# Reworking an antibody Fv against a bacterial four-helix bundle protein

An arginine near the C-terminus of the target, a bacterial four-helix bundle protein, sat among aspartates and a tyrosine from the antibody's heavy chain. Beside it, the light chain lay across a stretch of helix with small and hydrophobic side chains. All structures and binding outcomes here were computed, and none was measured.

Target sequence: MDAWKEAMGLAESVYHSTRGYPVAERYGLTAQMRRAAISVPANIAEGFARRSSKELLQFLSIGAGSLSELDTLVELSSRLGLLEDVAELSRRVDRTSGLVMGLAASIERRVR

Starting Fv: VH: DVQLQESGPSLVKPSQTLSLTCSVTGDSIINNLWSWIRKFPGNRLEYMGYVREERPPIYNPSLKSRISITRDTSKNQYYLDLNSVTTEDTATYYCANDDGEYWGQGTLVTVSA VL: DIVLTQSPATLSVTPGNSVSLSCRASQSVRRLLHWYQQKSHESPRLLIKYDSVRESGIPSRFRGRGRGTRFRLSINSVETEDFGMYFCQQAREFPLTFGGGTKLEIK

Computed backbone of the complex, before any changes:
Amino acid sequence: MDAWKEAMGLAESVYHSTRGYPVAERYGLTAQMRRAAISVPANIAEGFARRSSKELLQFLSIGAGSLSELDTLVELSSRLGLLEDVAELSRRVDRTSGLVMGLAASIERRVR
Amino acid sequence: DVQLQESGPSLVKPSQTLSLTCSVTGDSIINNLWSWIRKFPGNRLEYMGYVREERPPIYNPSLKSRISITRDTSKNQYYLDLNSVTTEDTATYYCANDDGEYWGQGTLVTVSA
Amino acid sequence: DIVLTQSPATLSVTPGNSVSLSCRASQSVRRLLHWYQQKSHESPRLLIKYDSVRESGIPSRFRGRGRGTRFRLSINSVETEDFGMYFCQQAREFPLTFGGGTKLEIK
């Protein structure tokens, strides 16, 4: 499943990219970014474990929210000079967001 | 690998029904949304509608009650019927899945007396 | 219906140069915009889905960027096989709609 695979890759990238963050951010920005990144594939997987399309759409919506949070935190990390390759991480966020939104739109077309 | 192939007449007279078949191999048609798209002379593309499992098909309002899209799961085929055609329905007709990942080769249908 | 306006209508380029094609939507389509290439006598070929996701087998010289109502397709170092028609398509609301196309031709 493309959305889940891309979300897992994004989460790995967030972990790698935040390794160099200051120790002062261990329980701040580092933890918050990692939590948001993990939430994306977790909600995709949970949505597919449910029995109805309505529930699946709800979990995809939660995943989309986590991606929006992550997008904001990547921008903040960039402004603070904490990220080495902002463009690569932003591209992964954008790709994952597109796949999650596209999956939701496809499911909506099936059930409308 | 999923493959789609259109078949049907290349010439239809005005006021008749244009009928096309899309044959799908490599996947069951119940597992996806399958659509008809046409390209007019002059490169304008129009999304005509799609068929789905267990729900009525969805049609472009521009085609109103002239269009019918149906399926036959046992043959793994889906169909287009376009009623009361005019010369303005002359186009290349494509079958495709809803995300545009798979397209048939296209079939030119000319509506002419 | 969401109207997609592509510009320019025709773009002449010497192979090796880079180009950018524009697609503007009449209302936000968020990231739900696809780019297709269509060469003479061929079916449309999906290049980019959901604004920025390259389809499998598509060269990295093709890149999509945009969000909301303004989208661009970039082709770095155009190759001779790239000439043809390019269409954008929105996937936000039915009926799904296409832009009028940009013809990419050799200068």

Antibody residues carry H: for the heavy chain or L: for the light, numbered sequentially along each chain. Unprefixed residues belong to the target. Each round was compared with the working design, the best up to that point.

## Round 1: L:A91→G

L:A91, in CDR-L3, grazed A105 and R109. The takeaway for glycine here was that predicted binding deteriorated, and the replacement was dropped. Only a faint contact with R109 remained. The lost methyl group may have filled space or steadied the loop.

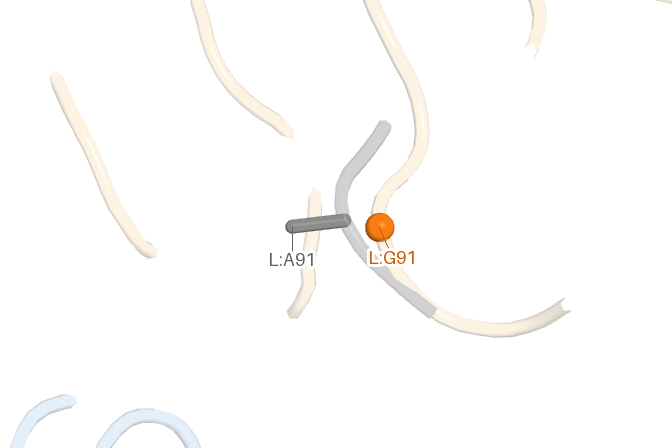
L:A91→G, with the old side chain gray and the new orange; target residues, blue in these close-ups, are too distant to appear. Throughout, dashed lines are the polar contacts of just the one model drawn; the text counts only contacts that most of the models share.

## Round 2: L:L96→N

L:L96, also in CDR-L3, had no stable contact with the target. Asparagine left the modelled interaction about as strong as before and was not kept. It hydrogen-bonded to R109, as did H:Y47, but H:D99 lost its salt bridge to that arginine. The polar gains and loss probably cancelled.

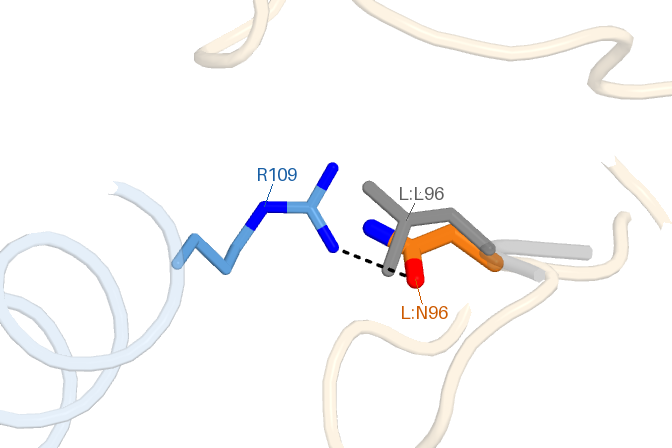
L:L96→N beside R109.

## Round 3: H:L33→W and H:D98→Y

H:L33 in CDR-H1 packed against R109 and R110, and H:D98 in CDR-H3 formed a salt bridge with R109. The consequence was greatly weakened predicted binding, so both replacements were discarded. No reliable complex emerged. Added bulk, lost charge or both could have been responsible.

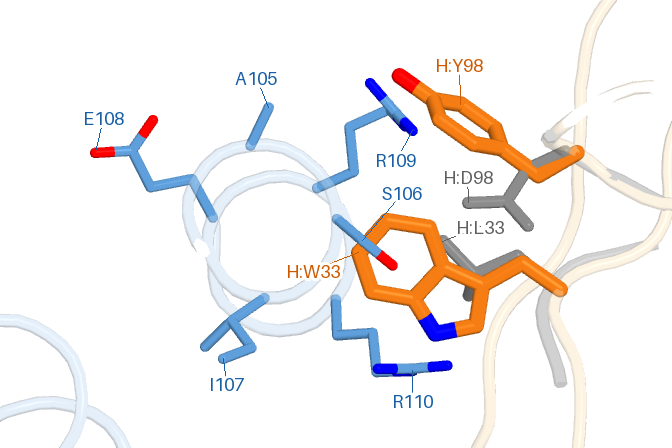
H:L33→W and H:D98→Y, overlaid on the earlier pose near A105 through R110.

## Round 4: L:L32→R and L:A91→Q

L:L32 in CDR-L1 rested against M101, while L:A91 lay at the edge of A105 and R109. With these replacements, computed binding appeared sharply diminished, and neither was retained. The antibody's placement became uncertain. Longer polar side chains may have suited this largely nonpolar patch poorly, though their effects were not separated.

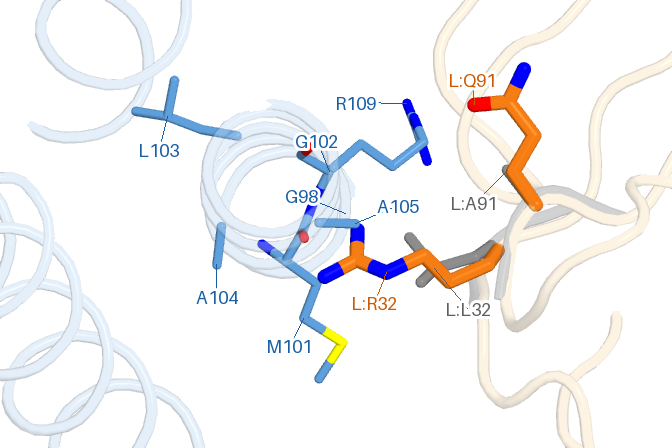
L:L32→R and L:A91→Q, superimposed on the earlier pose near M101, A105 and R109.

## Round 5: L:K49→F

The framework residue L:K49 made a salt bridge with D2. Relative to the working design, predicted binding deteriorated severely, and lysine stayed. The variant had no dependable binding position. Phenylalanine cannot pair with a carboxylate, but its ring may also have disturbed the neighboring CDR-L2.

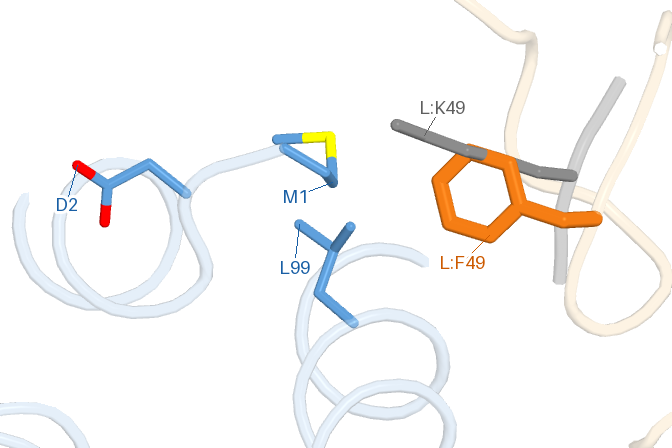
L:K49→F with M1, D2 and L99.

## Round 6: L:Y50→Q and L:S52→D

In CDR-L2, L:Y50 lay over G98, L99 and G102, and L:S52 brushed D94 and R95. The upshot was poorer predicted binding, and the pair was set aside. The antibody adopted a different pose, in which the glutamine only skimmed E88 and R92 and the aspartate found no lasting partner. Glycines leave a helix surface open to a flat ring, so losing tyrosine plausibly hurt, as might placing an acid near D94.

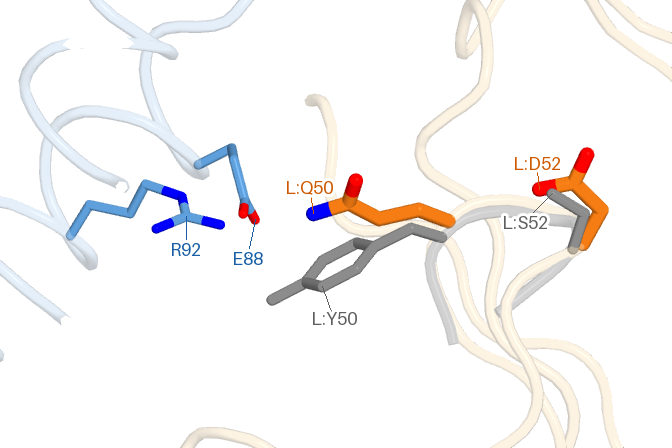
L:Y50→Q and L:S52→D near E88 and R92, with the old binder laid onto the new pose.

## Round 7: L:S52→T

This time L:S52, with its light touch on D94 and R95, changed alone. Threonine left predicted binding essentially unchanged and was not adopted. It hydrogen-bonded to D94, and L:R31 gained a bond to that residue's backbone. However, L:R31 stopped packing on S97, and L:R67 lost its salt bridges to D71 and D94, apparently offsetting the gains.

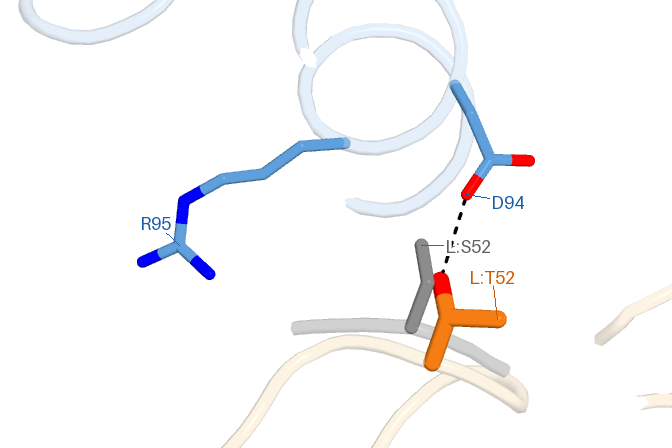
L:S52→T next to D94 and R95.

## Round 8: H:R55→T

H:R55, in CDR-H2, hydrogen-bonded to the backbone of V111. Shortening it resulted in much weaker modelled binding, so arginine remained. No trustworthy pose was found. Threonine was probably too short to reach the end of the helix, where exposed carbonyls welcome a positively charged donor.

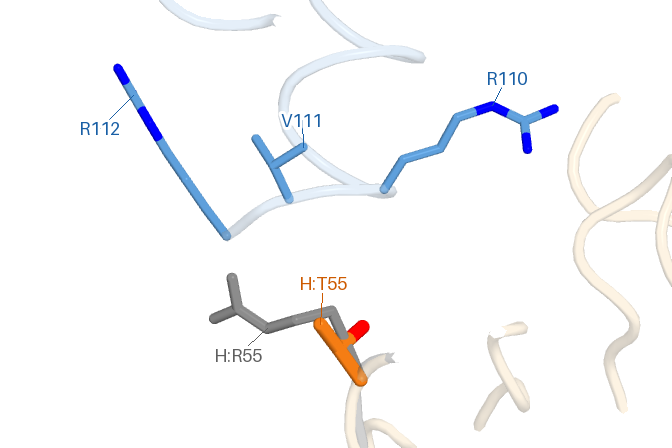
H:R55→T with R110, V111 and R112.

## Round 9: H:D98→R

H:D98 was one of the aspartates paired with R109. With its charge reversed, predicted binding appeared greatly diminished, and the replacement was rejected. The complex could not be modelled with confidence. Attraction had presumably become repulsion, and both this round and round 3 fit a need for an acid here.

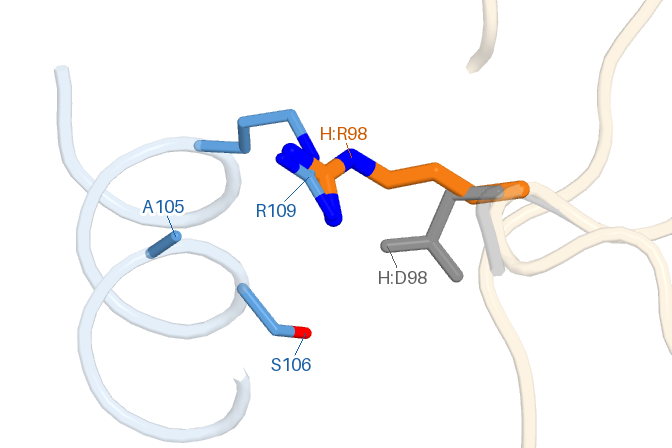
H:D98→R, placed on the earlier pose beside A105, S106 and R109.

## Round 10: H:Y50→S and L:S52→E

H:Y50 in CDR-H2 packed against R109 and hydrogen-bonded to its backbone, while L:S52 sat at the fringe of D94 and R95. Against the working design, computed binding fell steeply, and both replacements were abandoned. No convincing arrangement emerged. Serine removed a ring from R109 and glutamate brought negative charge near D94; either could have mattered.

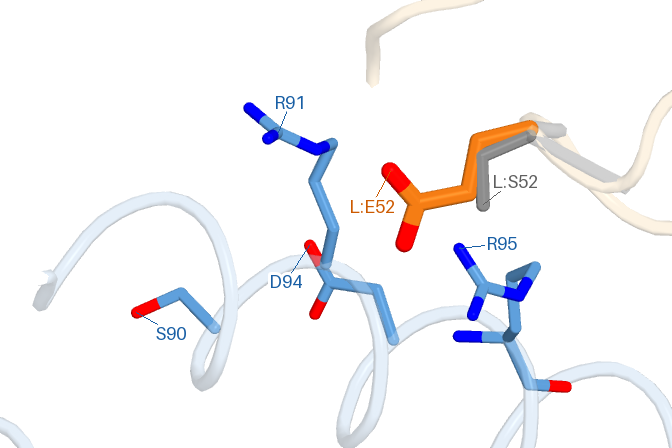
L:S52→E, overlaid on the earlier pose near S90, R91, D94 and R95.

## Round 11: L:R92→K

L:R92, in CDR-L3, made no consistent contact with the target. The takeaway for lysine was that predicted binding improved, and it entered the working design. It had no stable contact either, although L:L96 now packed against R109. A subtle loop adjustment was possible, but the contacts did not clearly explain the gain.

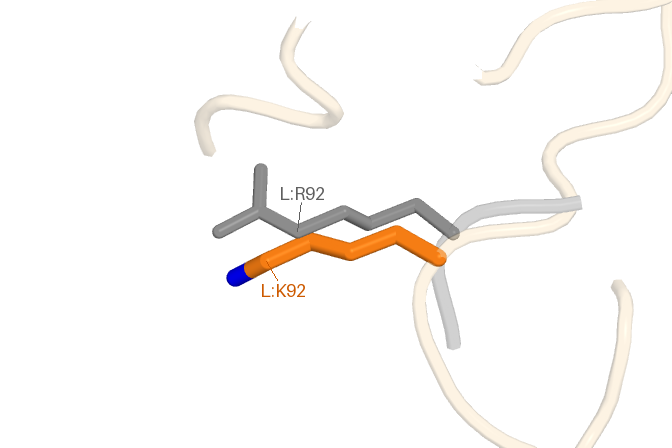
L:R92→K, with no target residue near enough to be drawn.

## Round 12: L:R31→Y

L:R31 in CDR-L1 packed along D94, S97, G98 and M101 and formed a salt bridge with D94. Tyrosine strengthened the modelled interaction and was carried forward. It covered the same residues, trading the salt bridge for a hydrogen bond to D94. Its rigid ring probably fitted the shallow surface around G98 better while still offering the aspartate a partner.

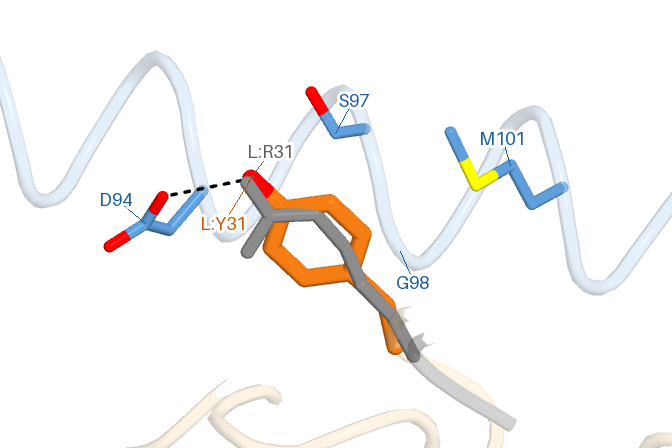
L:R31→Y against D94, S97, G98 and M101.

## Round 13: H:Y50→W

H:Y50 still lay against R109 and bonded to its backbone. The consequence of tryptophan was far weaker predicted binding, so tyrosine was retained. The pose became unreliable. Together with round 10, this suggested that the site needed tyrosine's particular size and shape, beyond simply an aromatic ring.

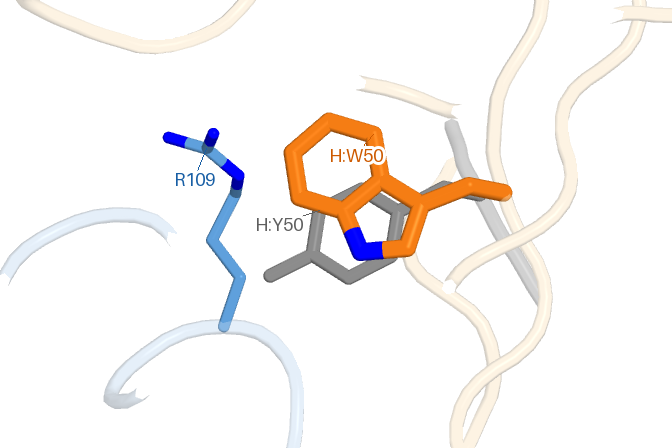
H:Y50→W beside R109.

## Round 14: H:R52→S and H:R55→T

In CDR-H2, H:R52 bonded to the R109 backbone and packed on R110, while H:R55 bonded to the V111 backbone and lay against that residue. With both shortened, computed binding appeared drastically reduced, and the pair was discarded. No credible complex formed in the model. H:R55→T had already been very damaging alone, so the contribution of H:R52→S remained unknown.

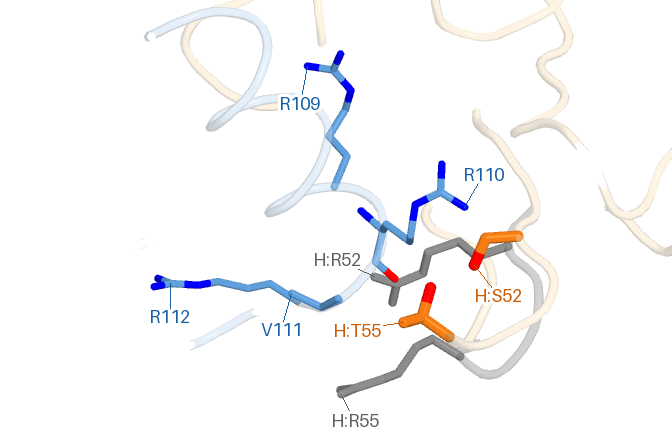
H:R52→S and H:R55→T, superimposed on the earlier pose near R109 through R112.

## Round 15: L:D51→S and L:L96→F

L:D51 in CDR-L2 sat close to the like-charged D94. L:L96 showed no steady contact in this comparison, despite its packing in round 11. Relative to the working design, predicted binding improved, and both replacements were kept.

The serine had no persistent target contact, while the phenylalanine packed on R109. H:D98 gained a salt bridge to R110 and L:L32 reached A105, though H:R52 stopped packing on R110. Relieved repulsion and a ring against the arginine were both plausible benefits, but neither replacement was tested alone.

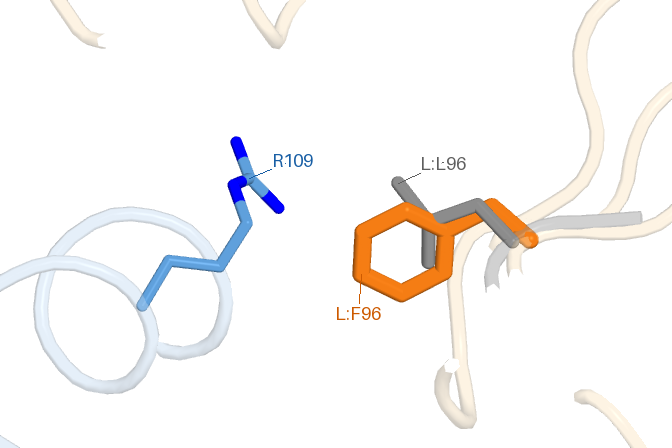
L:L96→F beside R109.

## The resulting design

The best design combined L:R31→Y, L:D51→S, L:R92→K and L:L96→F. It was predicted to bind far better than the starting Fv, with a confidently modelled interface.

Final Fv: VH: DVQLQESGPSLVKPSQTLSLTCSVTGDSIINNLWSWIRKFPGNRLEYMGYVREERPPIYNPSLKSRISITRDTSKNQYYLDLNSVTTEDTATYYCANDDGEYWGQGTLVTVSA VL: DIVLTQSPATLSVTPGNSVSLSCRASQSVRYLLHWYQQKSHESPRLLIKYSSVRESGIPSRFRGRGRGTRFRLSINSVETEDFGMYFCQQAKEFPFTFGGGTKLEIK

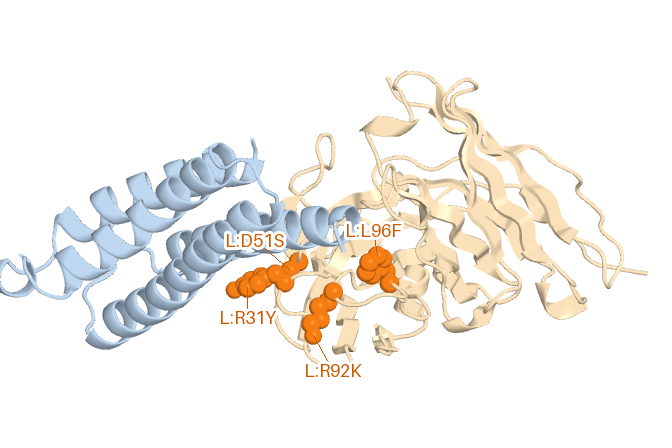
The whole final complex, with the target pale blue, the binder pale orange and side chains that differ from the start as orange spheres.

## What this target wants from a binder

The predictions favored surrounding R109 with acids at H:D98 and H:D99 and packing from H:L33, H:Y50 and L:F96. The long donors H:R52 and H:R55 held the backbone at R109 and V111.

Along the helix from D94 to A105, they favored flat rings at L:Y31 and L:Y50, hydrophobic packing from L:L32 and L:V53, and a neutral residue at L:S51 near D94. They also supported keeping L:A91 and L:K49, although the latter's salt bridge was absent from the final interface.

The models argued against positive charge at H:D98, shortening H:R55, resizing H:Y50 and, less certainly, acids near D94. Extra hydrogen bonds brought no predicted advantage when they came at the cost of existing salt bridges and without added packing.